# A minibinder against a Streptomyces cupin

We started with a helical minibinder of 65 residues, and our target was a cupin from Streptomyces.

Target sequence: MTTPAHSPADESADVVSLDVLAQRLLSEAQASTAGRAGRTVAALPGLRATLIALHAGQELAEHQAPGAALLGCLTGWVRLATAEQEWALHQRTLIPIPPEPHRLIADTPAVVMLIVRLT

Starting binder: MEELYDRVEELYEEYRETGDKKLLKKAYKIAIKELSKRFPPEKVESIANFIMAEFGQNPEDFFNQ

A model of the two together, with the target as the first chain:
Amino acid sequence: MTTPAHSPADESADVVSLDVLAQRLLSEAQASTAGRAGRTVAALPGLRATLIALHAGQELAEHQAPGAALLGCLTGWVRLATAEQEWALHQRTLIPIPPEPHRLIADTPAVVMLIVRLT
Amino acid sequence: MEELYDRVEELYEEYRETGDKKLLKKAYKIAIKELSKRFPPEKVESIANFIMAEFGQNPEDFFNQ
């Protein structure tokens, strides 16, 4: 009987519990002077996934991805903003990161996952 | 790029343990140097900022303090 692969298998060495890591990382961000924290959750040839936690009101200043990237919101509410557009993300939403400079704004305490293709 | 990320992560983790902001400045300088080999000059800072942001760090946080 195979139920969702991450439920009973969260204790395996290869399975990452995103809920557990997000909770820990948000606590680190809240204790941090900067109000933000990051962690690599997976590193594969050509692909990296990281979690980023932000205290409410914090933002990541304007930056541009080095390649194709996806942003997923795991907890809280964030906004992804370019010069011309803004997208609101709540938990369990995903957006392709625009191929242009952008900012990330946390409207609540938030954790996002970033997946980046490295060439 | 994978080696650059590993170097930045190593320095970031040491910064988390010590509070030494010089480690963040070092990571950023390494990123600028390595990215200059791969990307047009006008994109290098923006991409370096992206890599530092993956570890929750803004440039003004470690350059202005």
């Amino acid at each position: 009987m195979t139920t969702p692969a991450h439920s009973p298998a969260d204790e395996s060495a290869d399975v990452v519990s995103l809920d557990v890591l997000a909770q820990r990382l948000l606590s680190e961000a809240q204790a941090s002077t900067a109000g933000r924290a990051g962690r690599t959750v997976a590193a594969l040839p050509g692909l990296r996934a990281t979690l980023i936690a932000l205290h409410a009101g914090q933002e990541l200043a304007e930056h541009q991805a080095p390649g194709a990237a996806l942003l997923g919101c795991l907890t809280g509410w964030v906004r992804l903003a370019t010069a011309e557009q803004e997208w609101a993300l709540h938990q369990r939403t995903l957006i392709p990161i625009p191929p242009e400079p952008h900012r990330l704004i946390a409207d609540t305490p938030a954790v996002v996952m970033l997946i980046v293709r490295l060439t | 790029m994978e080696e650059l990320y590993d170097r930045v992560e190593e320095l970031y983790e040491e910064y988390r343990e010590t509070g030494d902001k010089k480690l963040l400045k070092k990571a950023y300088k390494i990123a600028i140097k390595e990215l200059s080999k791969r990307f047009p000059p006008e994109k290098v800072e923006s991409i370096a900022n992206f890599i530092m942001a993956e570890f929750g760090q803004n440039p003004e946080d470690f350059f202005n303090q």

The binder's first helix lay against target strands bearing Gly38, Thr40 and Arg48. Its third helix covered the target loop from His63 to Pro66 and reached toward Leu114 and Val116, while the segment beyond it met target Arg36.

All the structures, and every gain, loss or tie that follows, were computed rather than measured. Each trial mutated the reference, meaning the best design up to that point.

## The fourth and third helices

In the first trial, Glu60Leu was predicted to be a major setback. Neither side chain made steady contact with the target, but the binder's nearby Asn58 lost its packing on target Arg36 and Leu60 and its hydrogen bond to the Glu59 backbone. Leucine may have unsettled this stretch of the binder, and we kept glutamate.

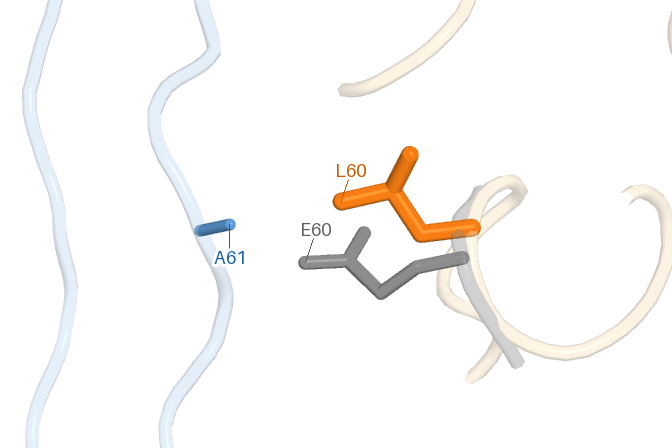
Glu60Leu is shown near target Ala61, with the old side chain in gray, the new one in orange and the target in blue. Each close-up shows one of several predicted models, with close polar atoms joined by dashes; some don't hold up in repeat predictions, and the text doesn't count them.

With Phe50Gly in place, predicted binding was stronger than for the reference. Phenylalanine had packed against the target's His63 to Pro66 loop, along with Ile97, His102, Leu114 and Val116, whereas glycine only grazed His63 and Gln64. Lost packing does not explain a gain, though the ring may have been too bulky for the site. This design became the reference.

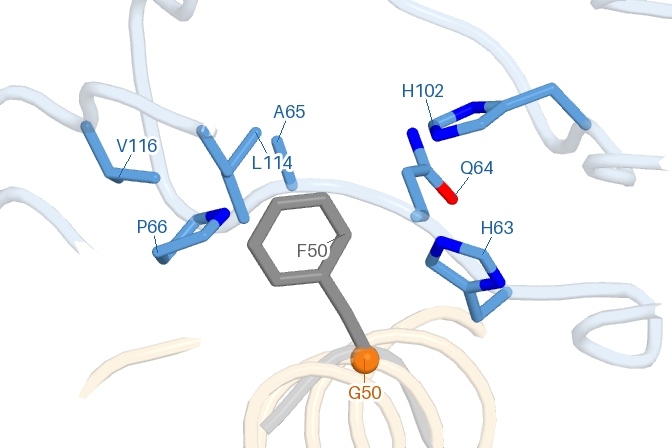
Phe50Gly is shown with target His63 to Pro66, His102, Leu114 and Val116.

## The first helix and the contacts around Pro66 and Arg48

With Glu14Gln, computed binding held steady. This first-helix position had no lasting target contact whether charged or neutral, and the reference stood.

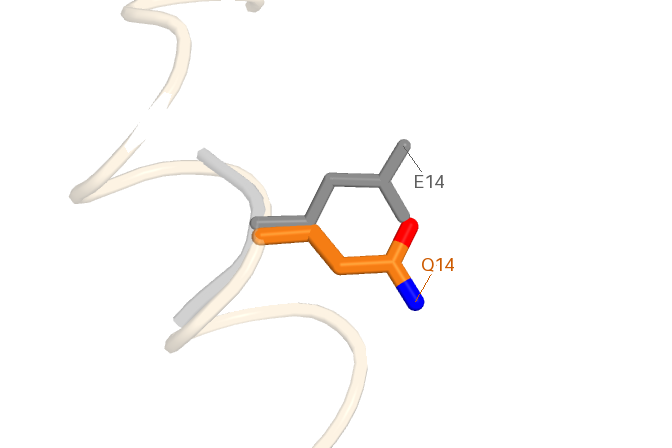
Glu14Gln is shown with no target residue close enough to draw.

The modeled complex suggested that Phe39Tyr left binding essentially unchanged. Both rings packed on target Pro66 from a binder loop, and tyrosine added a hydrogen bond to that proline's backbone. Such a bond may only replace one with water, and we kept phenylalanine.

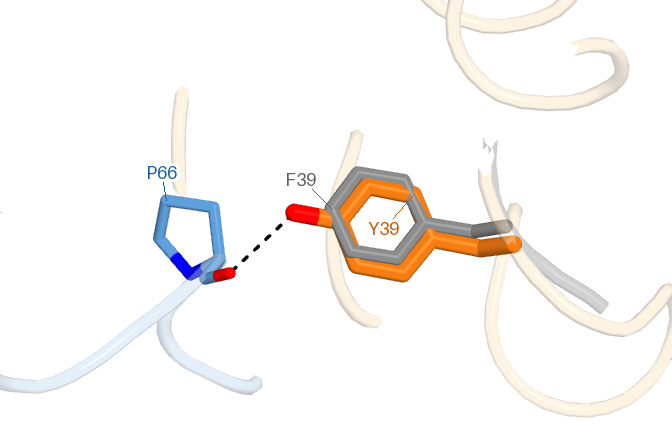
Phe39Tyr is shown beside target Pro66.

Predicted binding after Glu2Gln remained comparable. Near the start of the first helix, glutamate had packed on target Pro45 and hydrogen-bonded to the Gly46 backbone. Glutamine instead bonded to the Leu44 backbone and to Arg48, on which it also packed, while binder Asp6 lost its salt bridge to that arginine. The exchanges apparently balanced, and Glu2 stayed.

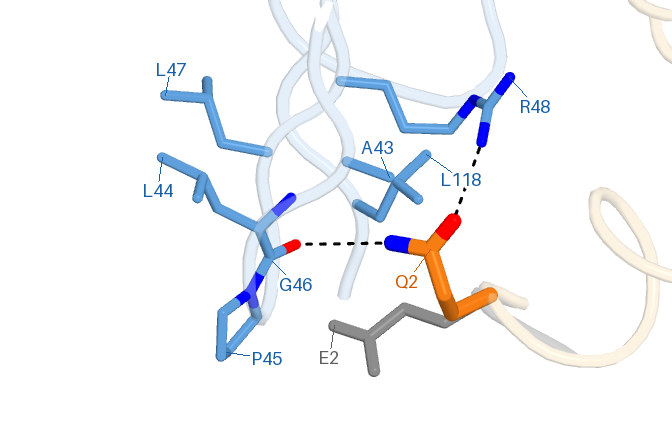
Glu2Gln is shown with target Ala43 to Arg48 and Leu118.

## The helices facing the target's strands

Glu54Gln was likely a wash. This third-helix residue still packed on target Thr50 and Leu114 but lost its hydrogen bond to Thr50, while binder Glu9 gained packing on target Thr40. Neither the charge nor that bond seemed essential, and the reference was unchanged.

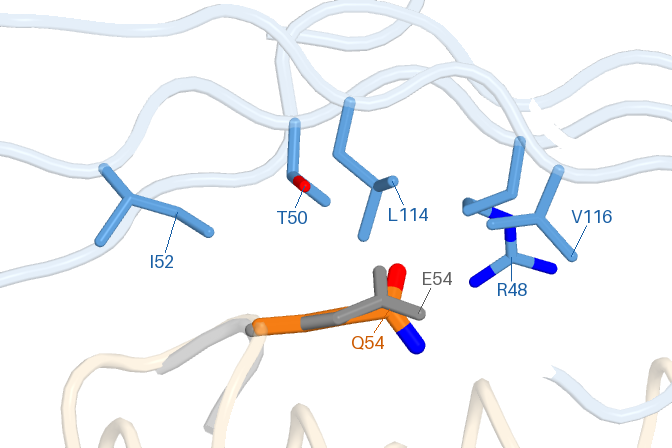
Glu54Gln is shown with target Arg48, Thr50, Ile52, Leu114 and Val116.

With Thr18Lys in place, predicted binding was about the same as for the reference. Neither residue engaged the target steadily from this end of the first helix, so we left the mutation behind.

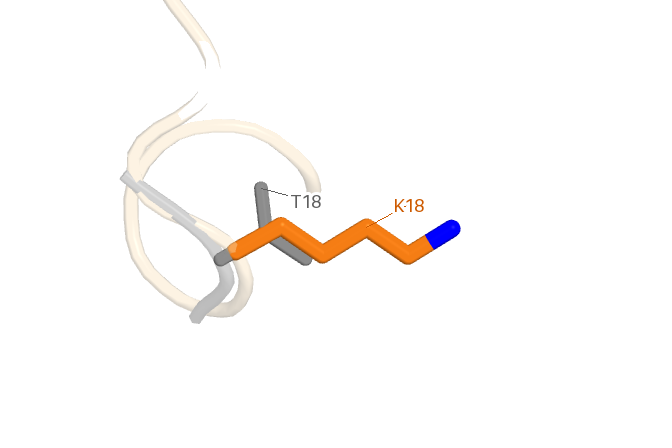
Thr18Lys is shown with no target residue within drawing range.

With Glu9Arg, modeled binding weakened sharply. From the first helix, glutamate had made a hydrogen bond to target Thr40 and a salt bridge to Arg48. With arginine, the binder could not be placed reliably on the target. A longer, positive side chain facing Arg48 probably brought repulsion and crowding, and Glu9 remained.

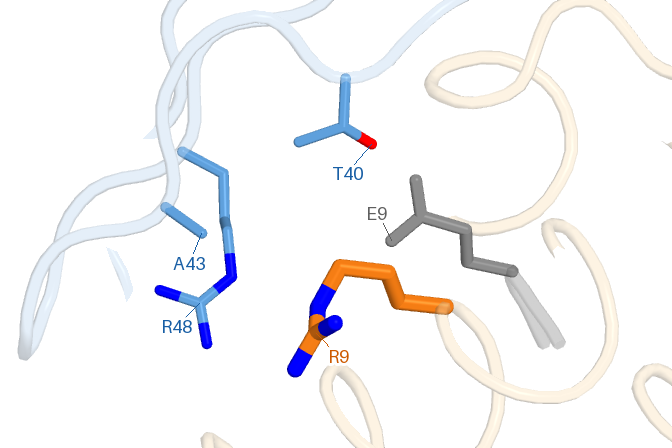
Glu9Arg is shown with target Thr40, Ala43 and Arg48.

The model suggested that Arg38Gln made no real difference to binding. Both side chains merely brushed target Thr119 from the second helix, so there seemed little to lose in this reference. We kept arginine.

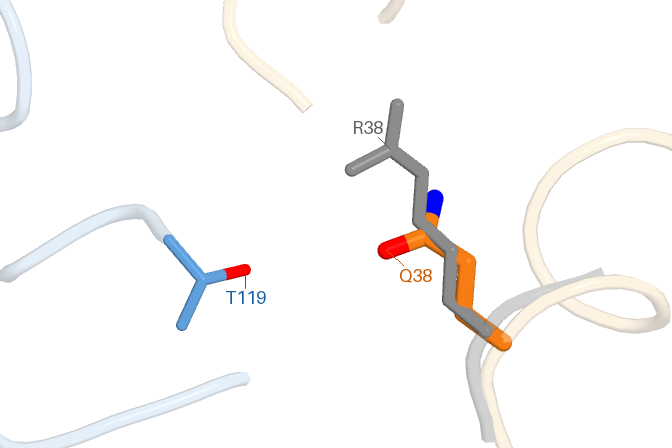
Arg38Gln is shown beside target Thr119.

Predicted binding after Glu54Met improved. Glutamate had hydrogen-bonded to target Thr50 and packed on Thr50 and Leu114. Methionine packed on Pro66, Leu114 and Val116, and its backbone bonded to Thr50. Since glutamine had not helped, the gain probably came from fitting a flexible, nonpolar side chain into a hydrophobic patch, beyond simply removing a charge.

Elsewhere, binder Glu2 gained a salt bridge to target Arg48 as Glu9 lost its own. Binder Glu9 and Tyr12 gained packing on target Thr40 and Gly38, respectively, while binder Phe39 and Ala53 lost theirs on target Pro66 and Leu60. Our reference now carried Phe50Gly/Glu54Met.

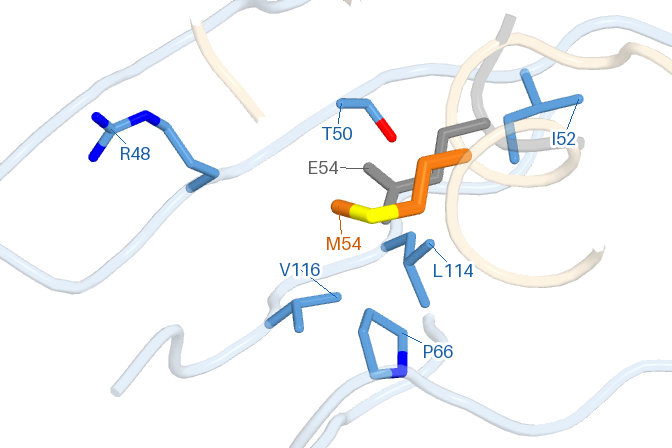
Glu54Met is shown with target Arg48, Thr50, Ile52, Pro66, Leu114 and Val116.

## Along the target's backbone

Ser46Gly was likely a setback. From the third helix, serine had packed on target Gln64 and hydrogen-bonded to both its backbone and side chain. Glycine kept only the bond between backbones, and binder Glu60 lost a salt bridge it had by now formed with target Arg36. The small hydroxyl group appeared useful, and serine stayed.

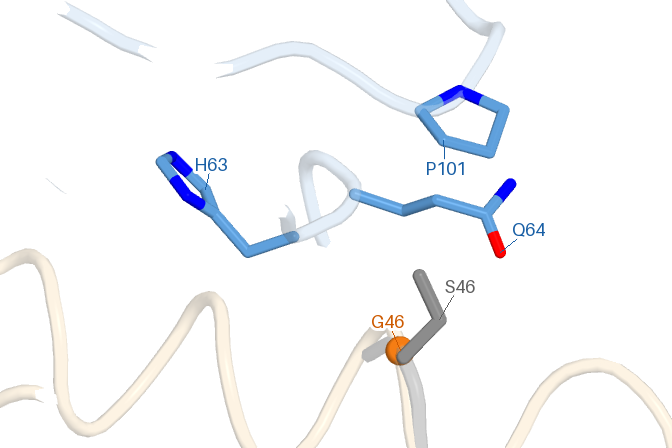
Ser46Gly is shown with target His63, Gln64 and Pro101.

With Tyr12Trp in place, computed binding was weaker than for the reference. Tryptophan still packed on target Gly38 from the first helix but lacked tyrosine's hydrogen bond to that backbone, a plausible cause. The salt bridge to target Arg48 also passed from binder Glu2 to Glu9, binder Met54 gained packing on Arg48, and binder Ile51 lost packing on target Pro66. We kept tyrosine.

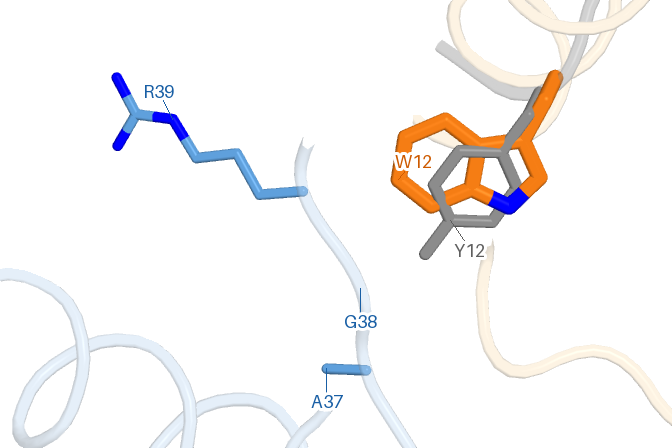
Tyr12Trp is shown with target Ala37, Gly38 and Arg39.

With Asn58Gln, predicted binding held steady. The longer amide in this binder loop preserved packing on target Arg36, Leu60 and Ala61 but lost the hydrogen bonds to the Glu59 and Ala61 backbones. Those bonds seemed dispensable while the packing survived, and the reference stood.

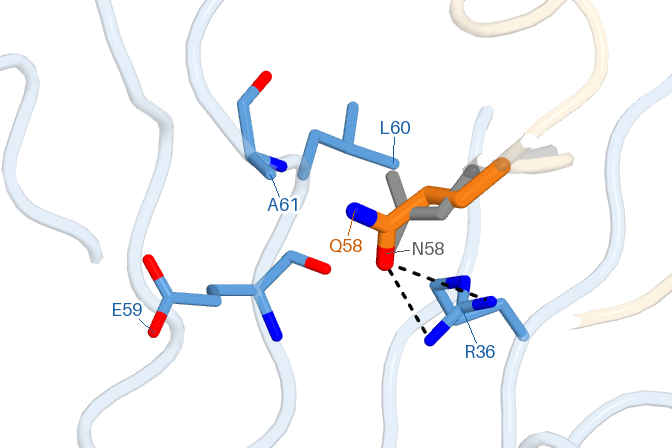
Asn58Gln is shown with target Arg36, Glu59, Leu60 and Ala61.

## The third helix beside Gln64

The modeled complex suggested that Ile47Leu neither tightened nor loosened binding. Isoleucine had packed on target Pro66, whereas leucine only skimmed Gln64, Ala65 and Pro66. The exact shape seemed to matter little, and we kept isoleucine.

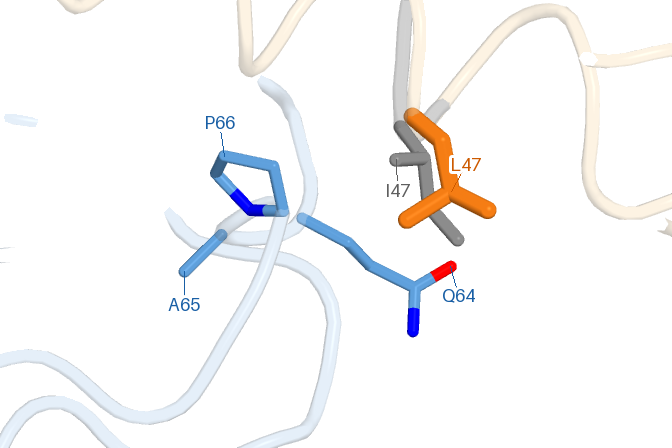
Ile47Leu is shown with target Gln64, Ala65 and Pro66.

Computed binding after Lys43Gln deteriorated. Both residues made only glancing contact with target Gln64, so the local contacts offered no explanation. Farther away, binder Glu2 lost its salt bridge to target Arg48, and binder Ala53 regained packing on target Leu60. Lysine remained.

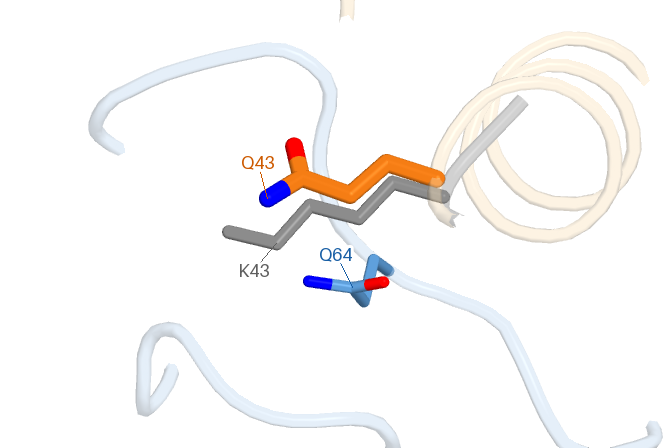
Lys43Gln is shown beside target Gln64.

## The first and second helices

Tyr12Phe was likely a step backward. Removing the hydroxyl preserved packing on target Gly38 but eliminated the hydrogen bond to its backbone. Binder Ser46 also lost its packing and side-chain bond with target Gln64, while binder Ala53 gained packing on target Leu60. Phenylalanine and tryptophan had both lost the Gly38 bond, suggesting that a ring alone was insufficient, and tyrosine stayed.

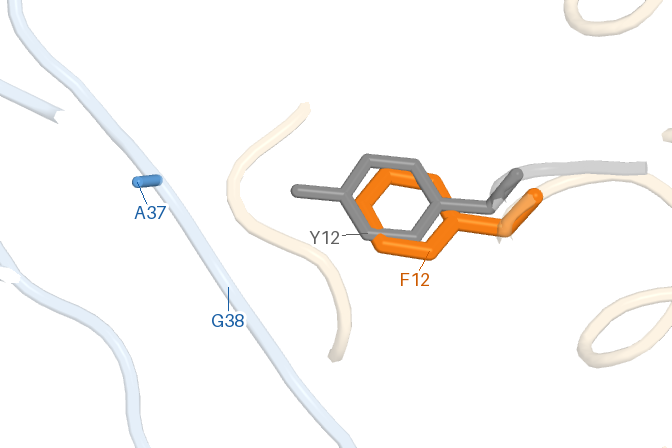
Tyr12Phe is shown with target Ala37 and Gly38.

With Arg38Leu in place, predicted binding fell below that of the reference. Arginine now hydrogen-bonded to the backbone of target Thr119, whereas leucine made no sustained contact. Binder Ser46 and Ile51 lost packing on target Gln64 and Pro66, while binder Phe39 and Ala53 gained it on target Pro66 and Leu60. Glutamine had been tolerated before that bond appeared, so either the bond or polarity in general may have mattered. We kept arginine.

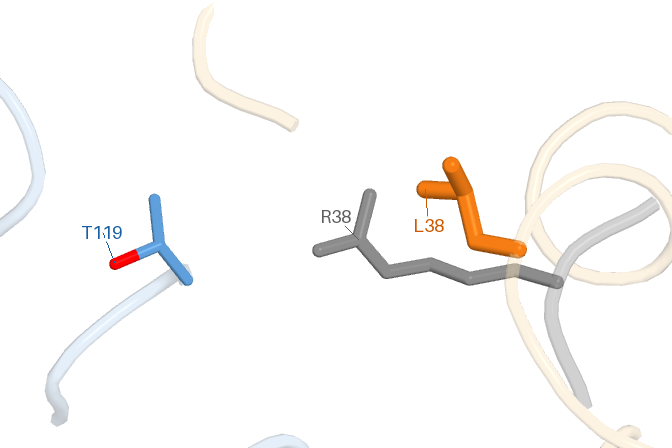
Arg38Leu is shown beside target Thr119.

## What this target wants

The best design overall was Phe50Gly/Glu54Met, with a confidently modeled interface and stronger predicted binding than the start.

Final binder: MEELYDRVEELYEEYRETGDKKLLKKAYKIAIKELSKRFPPEKVESIANGIMAMFGQNPEDFFNQ

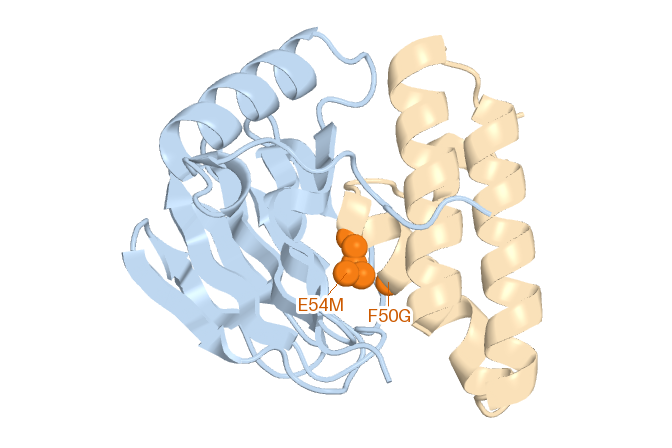
The final complex is shown with the target in pale blue, the binder in pale orange and the changes from the start as orange spheres.

Along the binder's third helix, the predictions favored glycine over a bulky ring at position 50, nonpolar methionine at 54 against target Pro66, Leu114 and Val116, and serine at 46 to bond with target Gln64. On the first helix, they favored tyrosine at 12, able to reach the target's Gly38 backbone, and glutamate over arginine at 9, near target Thr40 and Arg48.

Acidic binder residues met the target's arginines, with Glu2 and Asp6 at Arg48 and Glu60 and Asp61 at Arg36, although Glu2 tolerated glutamine and neither aspartate was varied. Binder position 58 accepted either amide, with its packing intact.

The predictions argued against a positive charge at binder position 9, stripping the hydroxyl from 12 or 46, leucine at 38 or 60, and glutamine in place of Lys43. Overall, they favored nonpolar packing at the target's hydrophobic patch, framed by well-placed polar side chains.